The starting design is a helical minibinder of 90 residues, set against a putative integron gene cassette protein from bacteria. All structures and binding effects described here come from computation rather than measurement.

Target sequence: MNLRNGWNIEFQKNIHMYCHRLITTKGDKHYEVPCEDTPAGFVGIWLYGLELDEMTLSDLQAGLVEWAESSGCTYRIYNTRGVYLTNEPHVQADV

Starting binder sequence: SRKREAVAKRFAELEQKYKVLYKKFKAIMEDPNSSAEAIKKLIAEYKKLIGEYKELLAKAEPDDTENRYKIERRIILLKLDVAELKRKLQ

Modelled complex:
Amino acid sequence: MNLRNGWNIEFQKNIHMYCHRLITTKGDKHYEVPCEDTPAGFVGIWLYGLELDEMTLSDLQAGLVEWAESSGCTYRIYNTRGVYLTNEPHVQADV
Amino acid sequence: SRKREAVAKRFAELEQKYKVLYKKFKAIMEDPNSSAEAIKKLIAEYKKLIGEYKELLAKAEPDDTENRYKIERRIILLKLDVAELKRKLQ
């Protein structure tokens, strides 16, 4: 899937049990982003641990938000161990 | 390395325990009539598995980032599941 900010994201379903993989590419940049179905019903997307610089992290995160919104799933995109972006209706985030 | 392979092997064993708890969690959360006893028992099973993942994380070498990140992600998710079970218990 080609995103508006120039990222391409390919979804590889069930590479192991409930775990998936997002293949993300833009120019020379290539990252495999872990992704998994949780029993609570949200999809976890793990930017935490990729050791990206701040600008690349922000740019890739924007692409992942677009991908996740288009997929229609309930999601949490983890930037750190405890910080995430989500589309869950029960979480009131300051915008 | 043999130490990285040993950690990866143990991680895979713990992931099989996670698969069992994954199914139990879904059954509990989908049943509006789940007993407090069943919920407390599942919380105890989760806490035991969290302890096993934490023990494994302590054994992983500092530069074994691939295994360490996998273990850390699992601990994060398991703790979230415990929080959900505690909310259902109330």

The binder's helix 1 lies along the target's loop residues M17, Y18, P39 and A40. Its helix 3 crosses the strand residues F42 and W46 and forms salt bridges with the target's E36 and R81. Each trial mutates the template, meaning the best design so far.

Problem: What does K19H/L77F, spanning helices 1 and 3, do to the starting design?

Solution: The variant is expected to be a much weaker binder, and cannot be placed reliably. In the template, K19 rests on target M17 and Y18, and L77 nestles among target E36, T38, F42 and W46. Phenylalanine may crowd that site, but either mutation could be responsible.

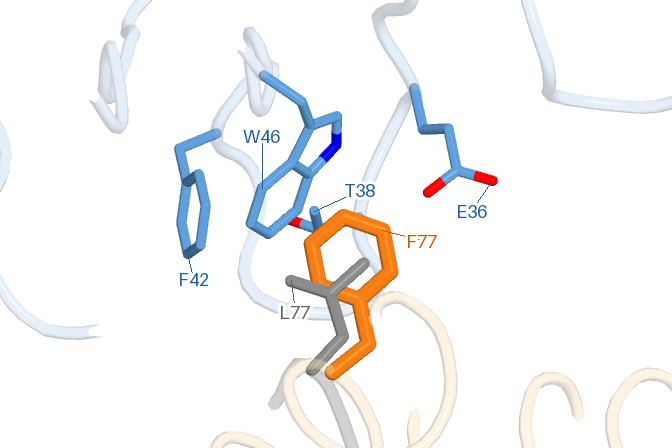
L77F beside target E36, T38, F42 and W46, with the old side chain gray, the new one orange and target residues blue. Throughout, dashed lines are the polar contacts of just the one model drawn; the discussion ignores those that don't recur across predictions.

Problem: How does I76E on helix 3 fare?

Solution: It is predicted to be very damaging. I76 lies against target W46 and R81, whereas glutamate makes no lasting contact. The binder's R73 also loses target P34, and its L77 loses target E36. A charge probably suits the tryptophan's nonpolar face poorly.

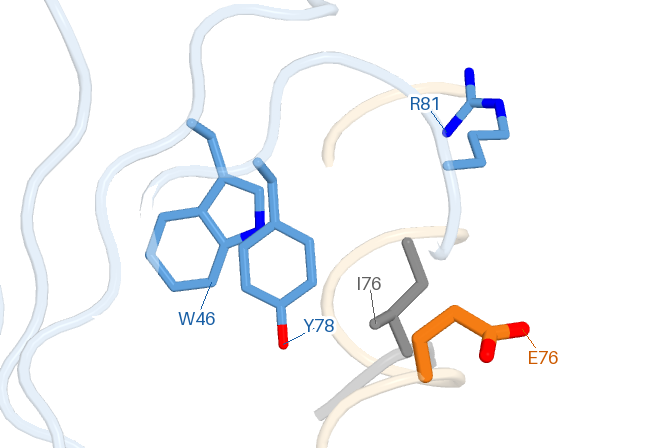
I76E with target W46, Y78 and R81.

Problem: What follows from Y69I on helix 3?

Solution: A weaker binder is expected. Tyrosine touches target Y48 and G49, but isoleucine keeps only G49. The binder's R73 gains a hydrogen bond to the backbone of target Y48, which apparently does not compensate.

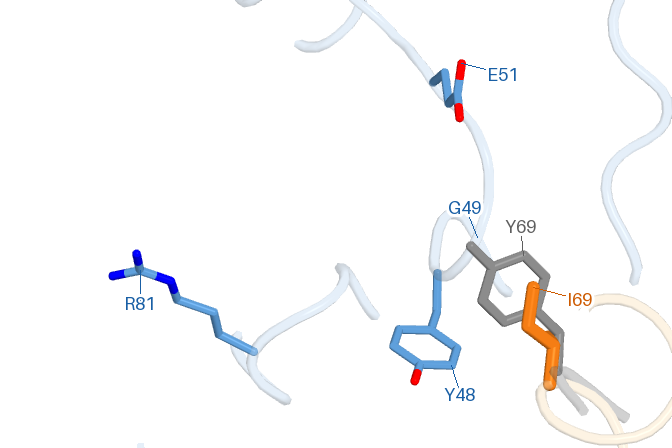
Y69I with target Y48, G49, E51 and R81.

Problem: What is the effect of F25Y on helix 1?

Solution: The prediction is severe damage, with no dependable bound arrangement. F25 covers target P39 and A40. Tyrosine adds only a hydroxyl, which may find neither room nor a partner on this nonpolar patch.

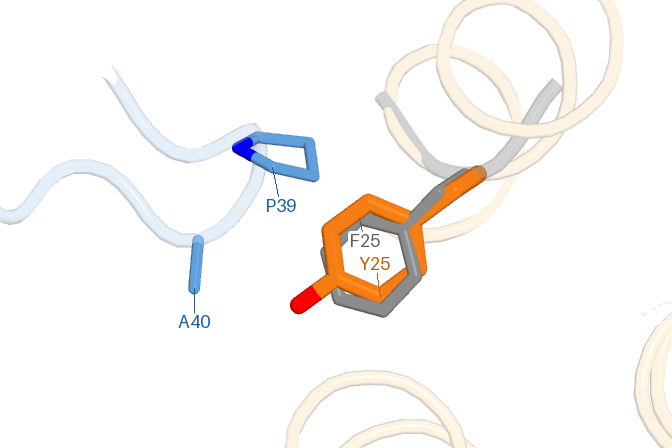
F25Y, laid onto the template's pose, with target P39 and A40.

Problem: How does helix 3 respond to R73M/L80W?

Solution: This pair is expected to give a far weaker binder, whose position is uncertain. R73 lies along target P34, W46 and Y48, while L80 only grazes target F42, R76 and Y78. Lost charge, added bulk or both could be the cause.

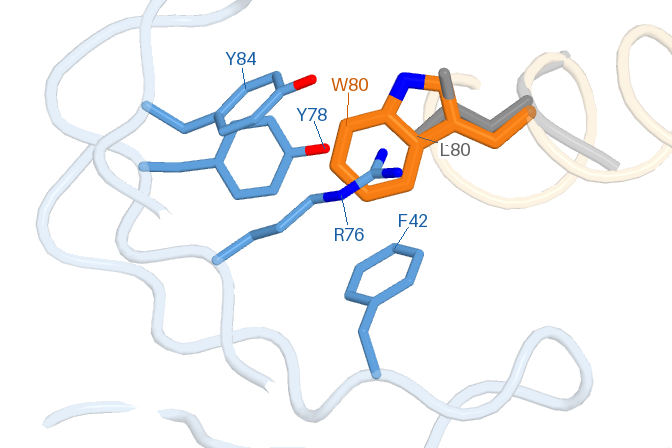
L80W, laid onto the template's pose, with target F42, R76, Y78 and Y84.

Problem: What happens with E15A/E72R, on helices 1 and 3?

Solution: The combination is predicted to be highly damaging and yields no trustworthy complex. E15 merely brushes target M17, but E72 hydrogen-bonds to target Y48 and forms a salt bridge with target R81. Arginine could repel R81, although E15A may also contribute.

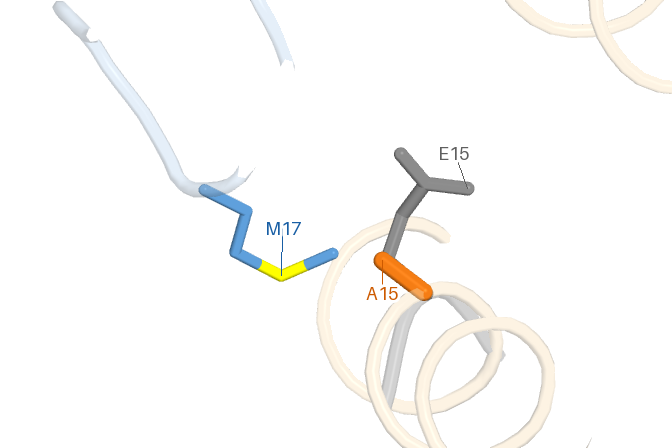
E15A, laid onto the template's pose, with target M17.

Problem: What does I76V do?

Solution: The variant is expected to be a weaker binder. Valine still touches target W46 but loses isoleucine's contact with target R81. It stays nonpolar, which may explain why it costs less than glutamate.

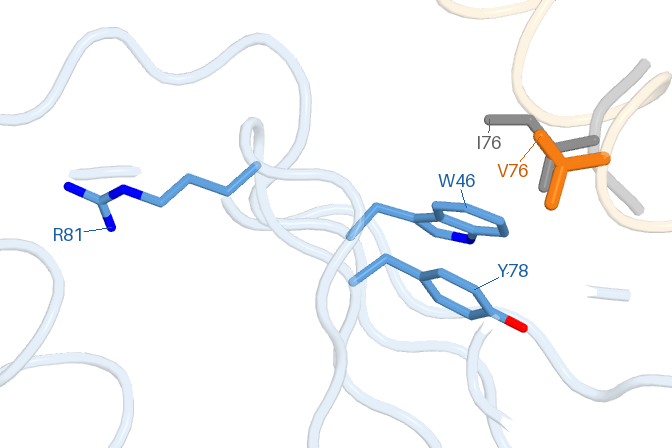
I76V with target W46, Y78 and R81.

Problem: How does E15N on helix 1 turn out?

Solution: It is predicted to be strongly damaging, leaving the binder's placement unresolved. The faint contact between E15 and target M17 does not explain this. Lost negative charge or asparagine's poorer fit to a helix might matter.

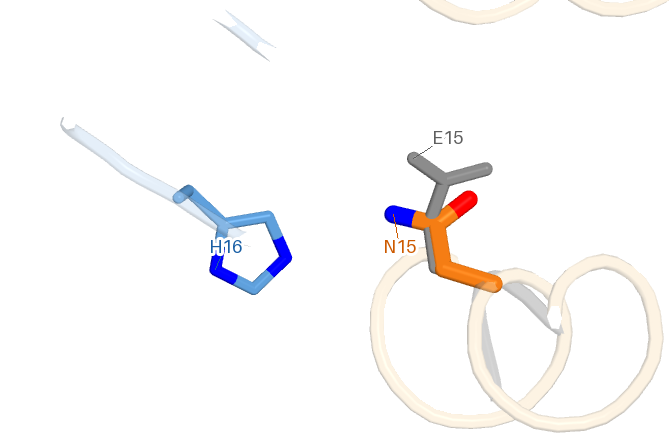
E15N, laid onto the template's pose, with target H16.

Problem: What comes of Y22F/E72S, on helices 1 and 3?

Solution: A much weaker binder is expected, with no convincing fit. Y22 sits against target Y18, D37, T38 and P39, hydrogen-bonding to the backbone of D37 and T38. Phenylalanine lacks the necessary hydroxyl, and serine cannot replace E72's salt bridge. Their effects cannot be separated.

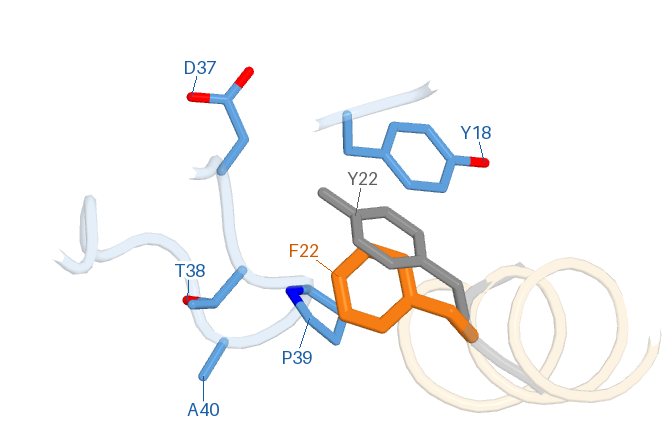
Y22F, laid onto the template's pose, with target Y18, D37, T38, P39 and A40.

Problem: What is the result of L77R?

Solution: Heavy damage is predicted, and no reliable complex emerges. Although target E36 is nearby, leucine also lies against target T38, F42 and W46. Arginine is probably too long and polar for that space.

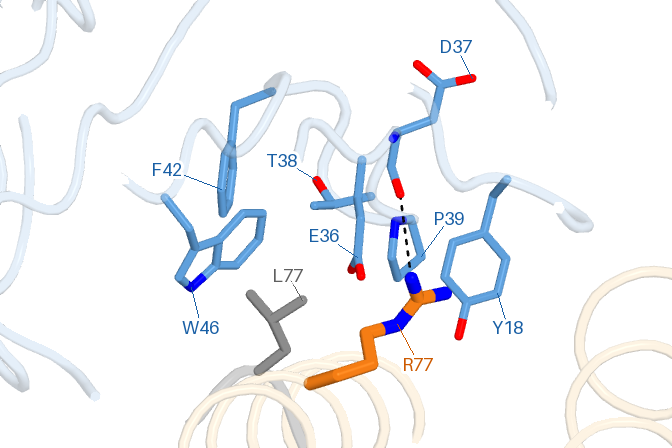
L77R with target Y18, E36, D37, T38, P39, F42 and W46.

Problem: How does F25Y/E72K fare?

Solution: It is expected to be a far weaker binder, of uncertain orientation. Lysine puts a positive charge where E72 pairs with target R81. However, F25Y beside target P39 and A40 is already very damaging alone, so lysine's own cost is unknown.

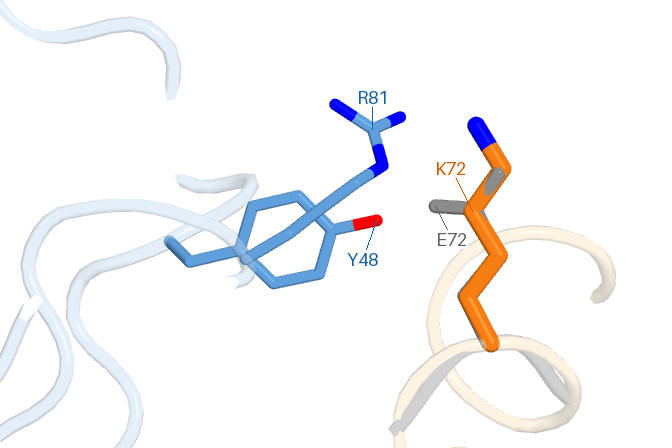
E72K, laid onto the template's pose, with target Y48 and R81.

Problem: What does Y69F/R73F do?

Solution: The pair is predicted to be severely damaging, with no well-defined bound position. Y69 loses its hydroxyl near target Y48 and G49, while a rigid ring replaces the flexible, charged R73 beside target P34 and W46. Neither change is isolated.

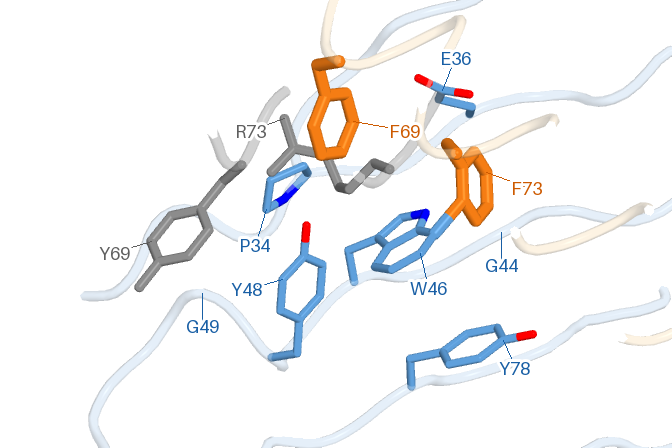
Y69F/R73F with target P34, E36, G44, W46, Y48, G49 and Y78.

Problem: What is the effect of Y69L?

Solution: It is predicted to be advantageous, and the variant becomes the template. Leucine keeps tyrosine's contacts with target Y48 and G49, so these alone do not explain the gain. Leucine branches farther from the backbone than isoleucine and favors helices, which may help it fit.

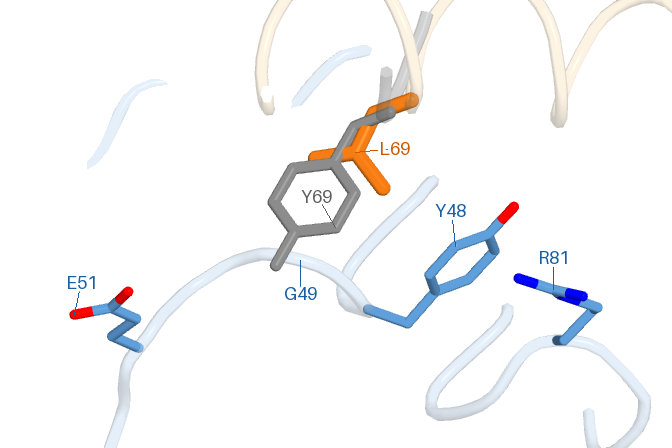
Y69L with target Y48, G49, E51 and R81.

Problem: With L69 in place, what follows from R74K on helix 3?

Solution: The variant is expected to be a much weaker binder and cannot be positioned with confidence. R74 forms a salt bridge with target E36. Lysine keeps the charge, so arginine's reach or forked hydrogen-bonding tip probably matters.

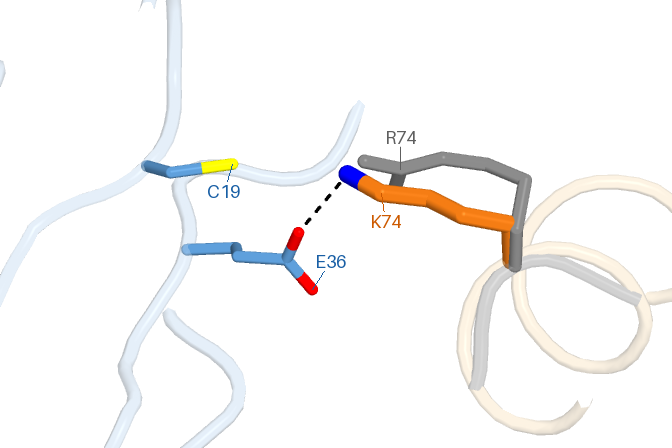
R74K with target C19 and E36.

Problem: What happens with M29Y on helix 1?

Solution: A weaker binder is expected. Methionine has no lasting target contact, while tyrosine reaches target A40. Binder residues E72, L80 and E84 gain interactions with target Y48, Y78 and R76, respectively. Yet the binder's L69 loses target G49, and its L77 loses target T38 and F42, suggesting a shift that costs more than it gains.

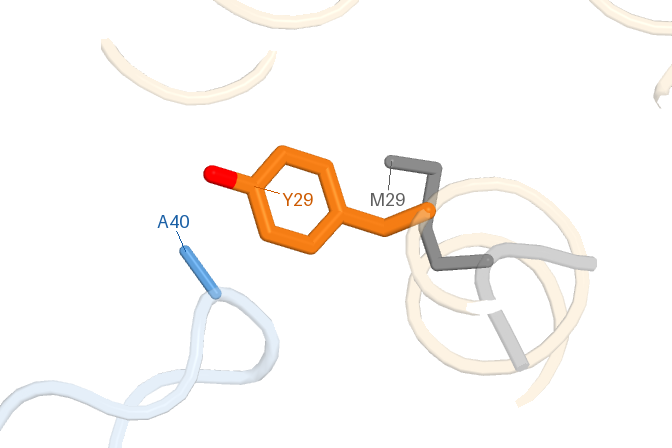
M29Y with target A40.

Problem: How does R73Y/I76V turn out?

Solution: It is predicted to be very damaging, and the bound arrangement is unclear. In this template, both R73 and I76 touch target W46 and Y48. I76V alone costs less in the starting design, hinting that tyrosine adds to the harm.

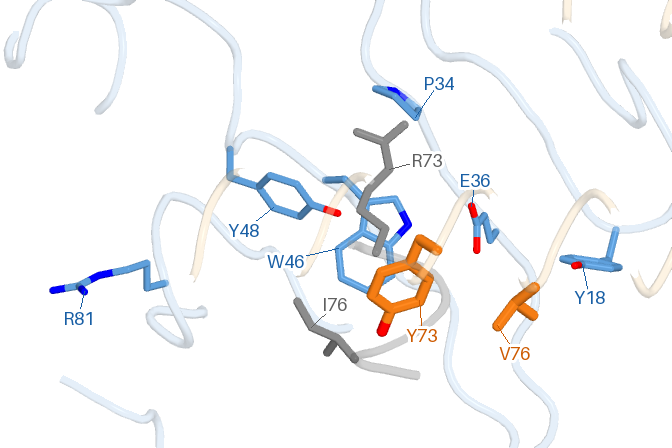
R73Y/I76V with target Y18, P34, E36, W46, Y48 and R81.

Problem: What does K54E/L80E, on helices 2 and 3, do?

Solution: The variant is expected to be a stronger binder and becomes the template. Where L80 only skims the surface, E80 forms a salt bridge with target R76, rests against target Y78 and hydrogen-bonds to it. The binder's E72 regains its hydrogen bond to target Y48 and L77 reaches target Y78, while Y22 loses its bond to target D37. Position 54 makes no lasting target contact before or after, so L80E is the likelier cause, though it is not tested alone.

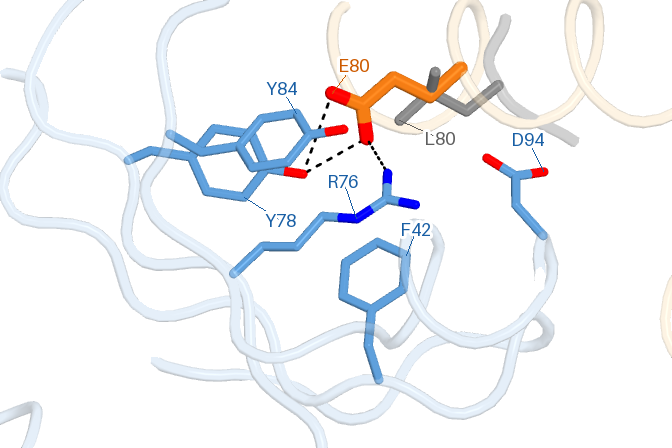
L80E with target F42, R76, Y78, Y84 and D94.

Problem: What is the result of K23S on helix 1?

Solution: It is predicted to be tolerated, with about the same outcome, so the template stays. Serine gives up lysine's glancing contact with target Y18. The binder's I76 gains target Y48, while E72 loses its hydrogen bond there and L77 loses target Y78. Position 23 appears peripheral.

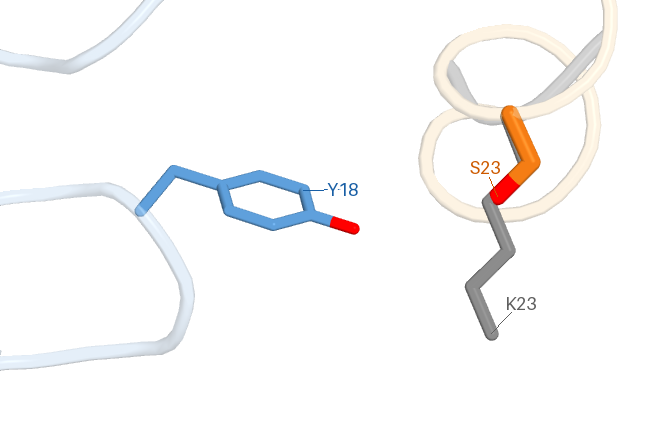
K23S with target Y18.

Problem: How does D81P on helix 3 fare?

Solution: A far weaker binder is expected. Both side chains only brush target P39, but the binder's neighboring E80 loses its packing and hydrogen bond with target Y78. Proline lacks a backbone NH and probably distorts the helix.

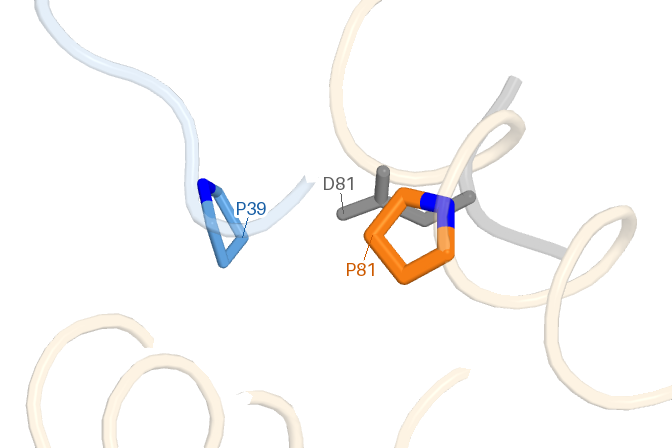
D81P with target P39.

The best design overall carries K54E/Y69L/L80E. It is expected to be a much stronger binder than the starting design, and its interface is predicted with confidence.

Final binder sequence: SRKREAVAKRFAELEQKYKVLYKKFKAIMEDPNSSAEAIKKLIAEYKKLIGEYEELLAKAEPDDTENRLKIERRIILLKEDVAELKRKLQ

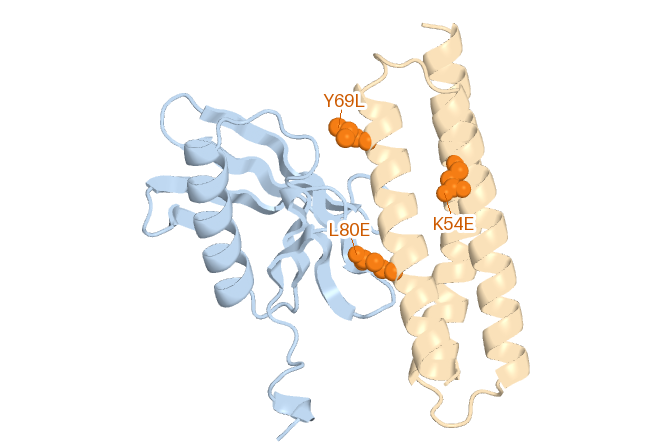
The final complex, with the target pale blue, the binder pale orange and side chains that differ from the start as orange spheres.

For this target, the predictions favor a nonpolar center flanked by matched charges. On helix 3, that means I76 and L77 against target W46, with L77 also against F42, and L69 beside target Y48 and G49. Around them, the binder's E72, R74 and E80 pair with target R81, E36 and R76, respectively. On helix 1, the predictions favor F25 over target P39 and A40, and keeping E15 near target M17. The binder's K19, Y22 and R73 also look worth keeping, although they are only changed alongside other residues.

The predictions argue against glutamate or valine at binder position 76, arginine at 77, isoleucine at 69, tyrosine at 25 or 29, asparagine at 15, lysine at 74 and proline at 81.